# Editing a nanobody against the La domain of LHP1

A glycine, the one amino acid without a side chain, sits in a helix among a phenylalanine and two tyrosines, leaving a low spot between large rings. This patch belongs to our target, the HTH La-type RNA-binding domain of LHP1 from Cryptococcus neoformans var. grubii. Every structure and binding outcome here is computed rather than measured.

The target: VPNLDPLRFYVLGQVEYYFSMQNLAMDFFLRQQMDSEGWIDIAMIASFNRIKSLTPETSIVRECMILSNYLEVREDKVRLSGAESHRWVLP

The starting binder, a 124-residue nanobody: QVQLQESGGGLVQPGSSLRLSCAASGFTFGDYFMHWVRQAPGKGPEWVSSISFLGSLTNYATSVKGRFSISRDNPSKTLYLQMNSLRPEDSAVYYCARDNLYAPPFDVDGLDYRGQGTQVTVSS

Computed backbone of the complex, before any changes:
């Protein structure tokens, strides 16, 4: 498996943390950004201070999300893939 | 208090395998990227491998890629380094380190070292 360059390693790791069960259980702000199908704008994720500190380029964040086994990307939106896609949507 | 304790080193012949462990306590282990760094006598520290919060992403120094495997078990708060096909140039004290979230990525000088390390000696 090829190494990710340091920038992409940190970006992807941080994004996967945001979408982890341990974070989503406590992260009501992120869950509020989900639509009824679990989609969040990638630009919203890219605007978080920790992500901005790593890169100003939303395109790099999108590229990293595509590499994840846990995330599904469509156009300018991202969600958890598969059975977990709707789990954290607020009623 | 944040504690990291390395173990599993030893004196082995070239071609042997060793598995290093790093026991963590005093912090939320799963909230940190973790790293292995090694230091041979008279040399500066050398980054070996890194692993993301969930263990899903790993990186390796070119000198160890394909031979070493980093992993973590968040429930047991333990980091591992499986070292296969050991060579004399792998001889060093191996340290685990917690990522300093405010330092540049993979900057070994910015990592949070708390243990004494574990000695690996590969000698014919």
């Amino acid at each position: 498996v090829p190494n990710l360059d340091p920038l992409r390693f940190y970006v992807l790791g941080q994004v996967e943390y945001y979408f982890s069960m341990q974070n989503l259980a406590m992260d009501f702000f992120l869950r509020q950004q989900m639509d009824s199908e679990g989609w969040i704008d990638i630009a919203m994720i890219a605007s978080f201070n920790r992500i901005k500190s790593l890169t100003p380029e939303t395109s790099i964040v999108r590229e990293c999300m595509i590499l994840s086994n846990y995330l599904e990307v469509r156009e300018d939106k991202v969600r958890l893939s598969g059975a977990e896609s709707h789990r954290w949507v607020l009623p | 208090q944040v504690q990291l304790q390395e173990s599993g080193g030893g004196l082995v012949q070239p071609g042997s395998s060793l598995r290093l462990s790093c026991a963590a306590s005093g912090f939320t282990f799963g909230d940190y990227f973790m790293h292995w760094v090694r230091q041979a006598p008279g040399k500066g520290p050398e980054w070996v491998s890194s692993i993301s919060f969930l263990g899903s992403l790993t990186n390796y120094a070119t000198s160890v890629k394909g031979r070493f495997s980093i992993s973590r078990d968040n429930p047991s708060k333990t980091l591992y380094l499986q070292m296969n096909s050991l060579r004399p140039e792998d001889s060093a004290v191996y340290y685990c380190a917690r990522d300093n979230l405010y330092a540049p990525p993979f900057d070994v000088d910015g990592l949070d070292y708390r243990g004494q390390g574990t000695q690996v000696t590969v000698s014919s």

Numbering runs sequentially along each chain, with no antibody scheme. Each mutant is built on the best design so far, called the reference, and compared with it.

## L54->I + P105->F + D109->G

Is binding better after these edits, or not? Not better: it is predicted to be about the same, so the start remains the reference.

In CDR2, I54 keeps leucine's contact with target S20 and adds Y17. In CDR3, the larger F105 reaches target F9 as well as P6 and Y10, but the binder's neighbouring F106 loses F9 and Y10. One ring may simply be replacing another. Binder position 109 makes no lasting contact either way.

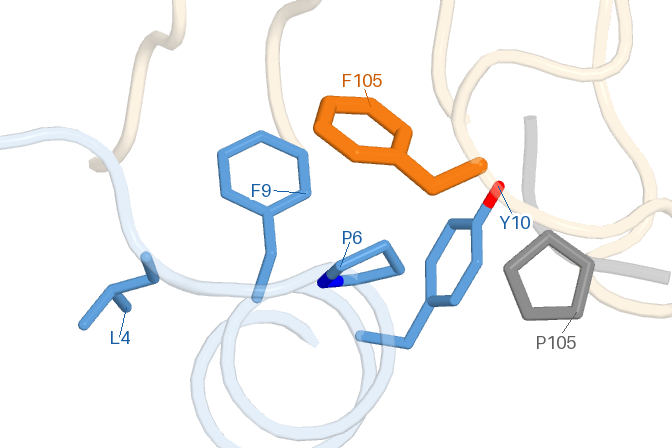
P105->F near target L4, P6, F9 and Y10, with the old side chain gray, the new one orange and target residues blue. Here and below, any dashes link polar atoms that lie close in one sampled model; the text follows the consensus of the predictions, so the two can differ.

## F53->P + T58->S + D99->P

What happens to binding when the nanobody carries this trio? It is predicted to improve, and the mutant becomes the reference.

In CDR2, F53 lies against target G13, Q14 and Y17, while P53 keeps only Y17. Binder residue 58 just grazes target N3 and F9 before and after. In CDR3, P99 gives up the aspartate's packing and hydrogen bond with target Y10. Meanwhile CDR1 gains contacts: binder D31, F33 and H35 meet target Y17, Q14 and Y10, respectively. Removing a bulky ring may let the loops settle differently, but no single edit can take the credit.

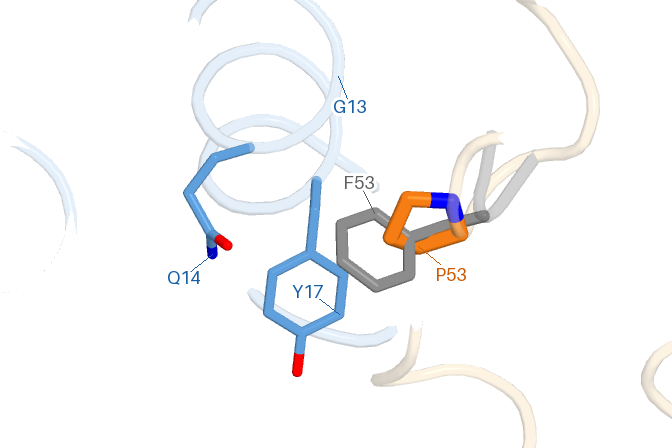
F53->P beside target G13, Q14 and Y17.

## H35->G + L57->M + S58->W

How does binding fare with these edits? It is severely impaired in the prediction, and the reference stays.

In the reference, CDR1's H35 rests against target Y10, CDR2's L57 nestles among target L4, F9 and L12, and binder S58 only brushes the surface. The mutant cannot be placed reliably on the target, so its contacts are unknown. Glycine could leave a gap, methionine adds flexibility, and tryptophan could crowd the loop.

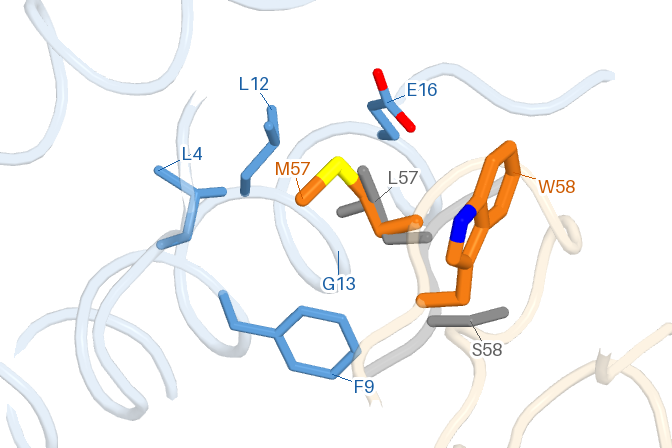
L57->M + S58->W with target L4, F9, L12, G13 and E16.

## P105->M

Will methionine at this CDR3 position let the binder engage more strongly? No, modelled binding is about as strong, and proline stays.

P105 touches Y10 and the target's L54, whereas M105 touches target P6 and Y10. The backbone of binder L101 gains a hydrogen bond to target R50, but binder F33, H35 and L54 lose contact with target Q14, Y10 and Y17, respectively. It looks like an even trade.

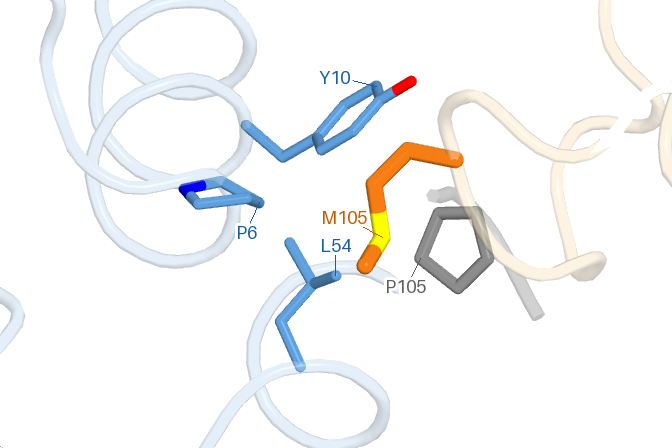
P105->M with target P6, Y10 and L54.

## P105->F

Does phenylalanine here, as the only edit, make a poorer binder than the reference? No, predicted binding is comparable, and the edit is not kept.

The ring spreads over target P6, F9 and Y10, and its backbone hydrogen-bonds to Y10. Binder N74 and L101 pick up target Q22 and R50. Yet the same packing by binder F33, H35 and L54 disappears as with methionine, perhaps cancelling the gains.

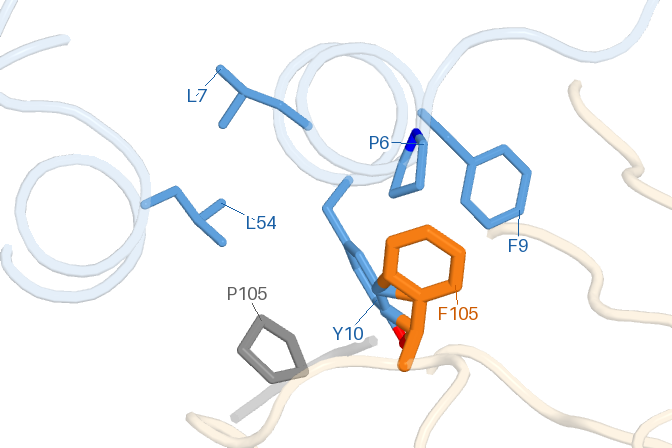
P105->F with target P6, L7, F9, Y10 and L54.

## F33->N

Is this CDR1 mutant expected to keep, gain or lose binding? It is expected to lose a great deal, so F33 stays.

The binder's F33 lies against target F9, Y10, G13 and Q14. Glycine leaves room for a ring to approach the helix, with aromatic neighbours alongside. Small, polar asparagine probably cannot fill that space, and the mutant yields no trustworthy bound structure.

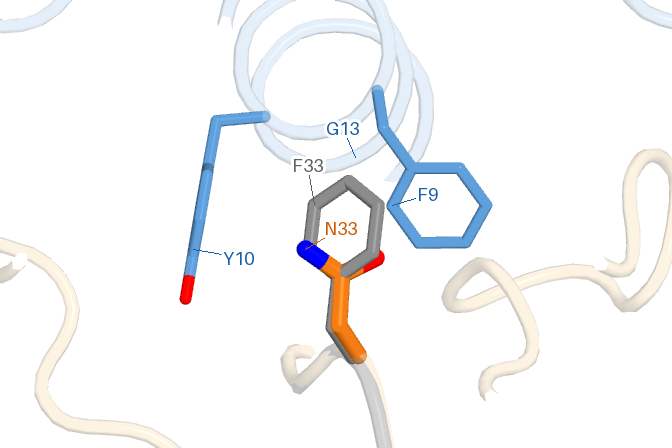
F33->N with target F9, Y10 and G13, the old binder laid onto the new pose.

## L54->G

Is binding better with glycine at this CDR2 position? Not better: the prediction is essentially unchanged, and the reference stands.

The binder's L54 leans on target E16, Y17 and S20, while G54 only skims Y17. Binder S52 and L57 gain contact with target G13, though other contacts go, including binder D31 with target Y17. This leucine appears dispensable despite touching the target.

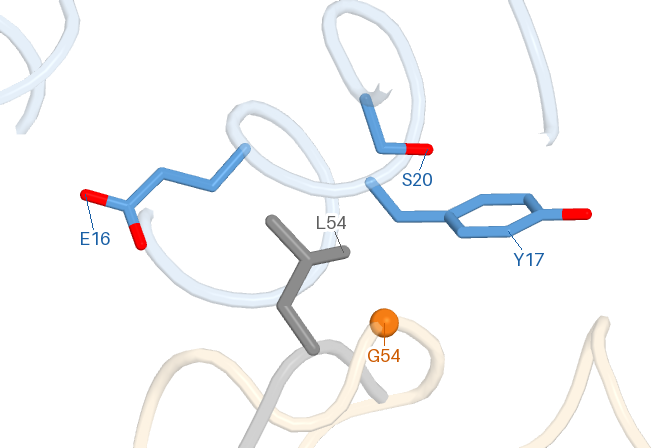
Binder L54->G with target E16, Y17 and S20.

## S56->H

What happens when CDR2 carries histidine in place of this serine? Predicted binding improves, and H56 joins the reference.

Both side chains hydrogen-bond to target E16 and sit against Y70, and binder H35 loses its contact with target Y10, so the contacts alone do not explain the gain. Histidine's ring may cover the tyrosine better while still donating a hydrogen bond to the glutamate.

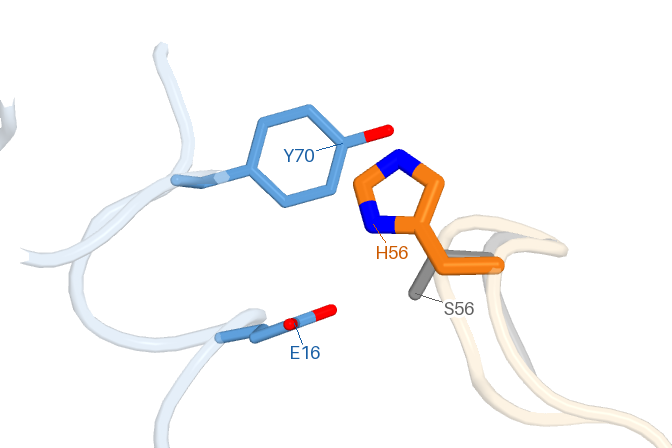
S56->H beside target E16 and Y70.

## P105->F in the H56 background

What is the outcome of this CDR3 edit on the updated reference? Computed binding is about unchanged, and proline is retained.

Here P105 touches only target Y10. F105 adds target R50 and L54, plus a backbone hydrogen bond to Y10. Binder K65 gains packing with target P2 and N3, while binder D31 loses a hydrogen bond to target Y17. A wider footprint need not mean a better design.

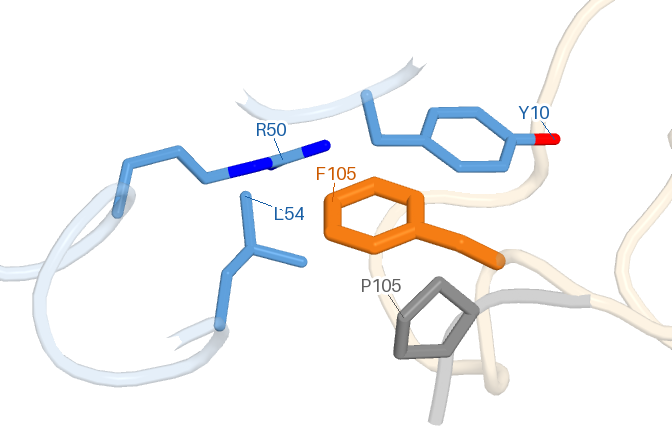
P105->F with target Y10, R50 and L54.

## H56->S + S58->T + G110->P

Will these edits let the binder engage more strongly? No, less strongly according to the prediction, so none is kept.

In CDR2, S56 preserves the contacts with target E16 and Y70, and T58 still grazes target N3 and F9. CDR3 position 110 has no steady partner before or after, although binder L101 gains target R50 and binder P105 gains target P6. The decline fits histidine's earlier advantage over serine, but the other edits may contribute.

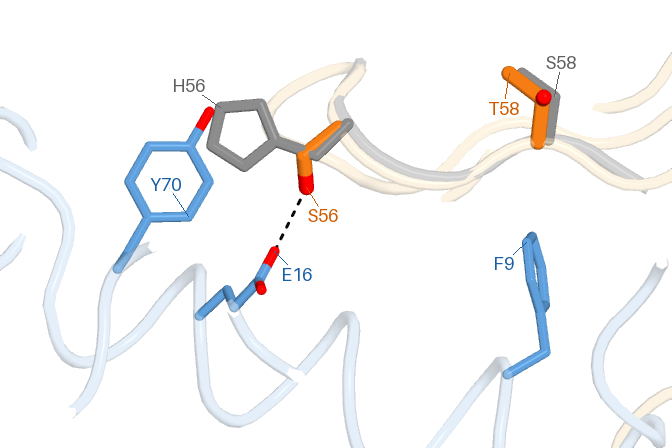
H56->S + S58->T with target F9, E16 and Y70.

## L57->I

Does this CDR2 mutant bind more poorly than the reference? Yes, it is predicted to, and leucine stays.

Both isomers contact target F9 and L12. Isoleucine branches closer to the backbone, which may suit this hydrophobic patch less well. In the binder's framework, K65 also swaps a hydrogen bond with target N3 for simple packing.

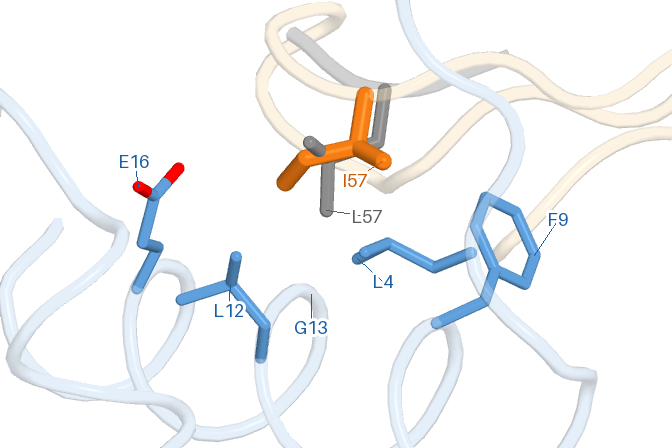
L57->I with target L4, F9, L12, G13 and E16.

## D31->V

Should we expect this CDR1 mutant to keep, gain or lose binding? It is predicted to gain, and it becomes the reference.

The binder's D31 hydrogen-bonds to target Y17 and Q22 and rests against Y17. Valine keeps only the packing, while binder K65 gains contact with target P2. A nonpolar group may suit the tyrosine ring better than a charge whose hydrogen bonds must compete with water.

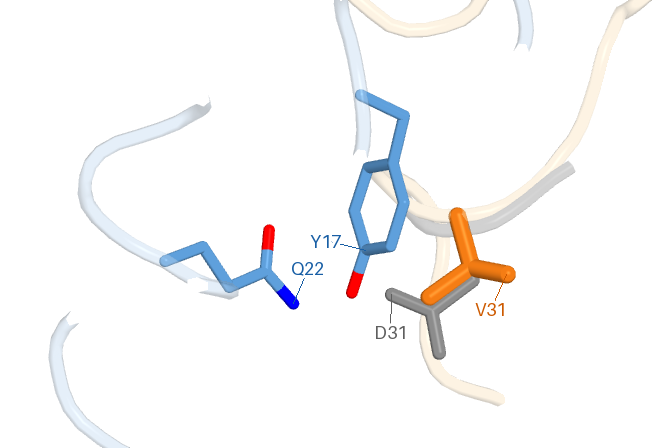
D31->V beside target Y17 and Q22.

## F33->Q + S50->Y + N59->S

Is binding better after this combination, or not? It is predicted to be far worse, and the reference holds.

In the reference, CDR1's F33 covers target F9, Y10 and G13. In CDR2, S50 touches target F9, while N59 meets target N3 and F9 and hydrogen-bonds to the backbone of L4. No dependable complex emerges for the mutant. Losing the ring echoes F33->N, though a bulky tyrosine at 50 or a shorter side chain at 59 could also hurt.

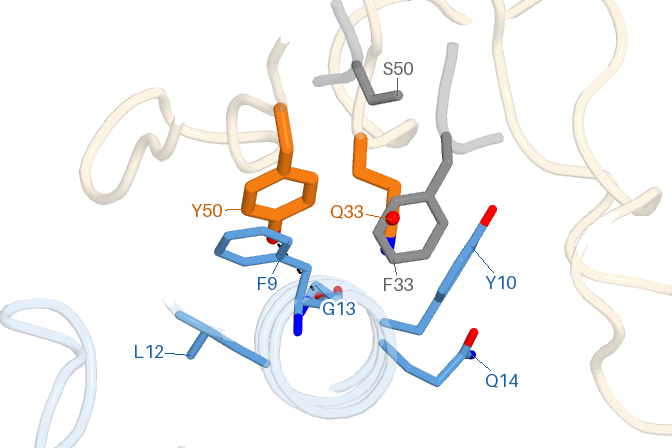
F33->Q + S50->Y with target F9, Y10, L12, G13 and Q14.

## P105->L

What happens with leucine at this CDR3 position? Predicted binding deteriorates, and the edit is dropped.

L105 touches target P6 instead of Y10. Binder Y102 gains hydrogen bonds to target S53 and the R50 backbone, but binder P53 loses target G13, and binder K65 loses target V1 and P2. Methionine and phenylalanine both keep Y10 and are tolerated in earlier references, so losing that contact seems a likelier cause than size alone.

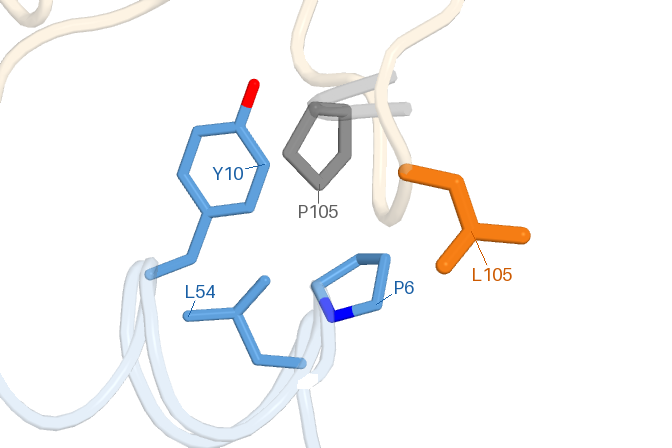
P105->L with target P6, Y10 and L54.

## D31->V + F53->P + S56->H + T58->S + D99->P

These five edits make up the best design overall. It is predicted to bind far better than the start, with a confidently modelled interface.

Its sequence: QVQLQESGGGLVQPGSSLRLSCAASGFTFGVYFMHWVRQAPGKGPEWVSSISPLGHLSNYATSVKGRFSISRDNPSKTLYLQMNSLRPEDSAVYYCARPNLYAPPFDVDGLDYRGQGTQVTVSS

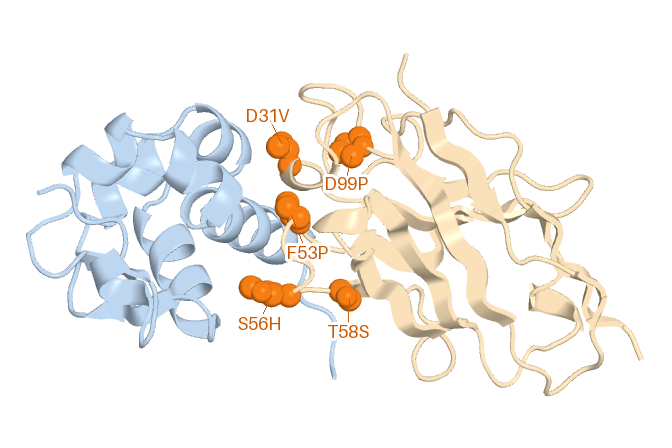
The whole final complex, with the target pale blue, the binder pale orange and side chains that differ from the start as orange spheres.

## What this target wants

The predictions favor a binder that covers target F9, Y10, L12 and G13 with well-fitted hydrophobic side chains: an aromatic ring at binder position 33 and leucine at 57. They also favor histidine at 56, facing target E16 and Y70, and valine over aspartate at 31, facing target Y17. Binder P53, S58 and P99 are supported only as a set. Binder N59, Y60 and K65 hydrogen-bond to the target's N-terminal loop, though none is tested alone.

The changes to avoid, by these predictions, are a polar amide at binder position 33, isoleucine at 57 and leucine at 105. Methionine or phenylalanine at 105 brings no advantage over proline, while position 54 tolerates even glycine. On this surface, modelled binding seems to depend more on how a side chain fits than on how much it touches.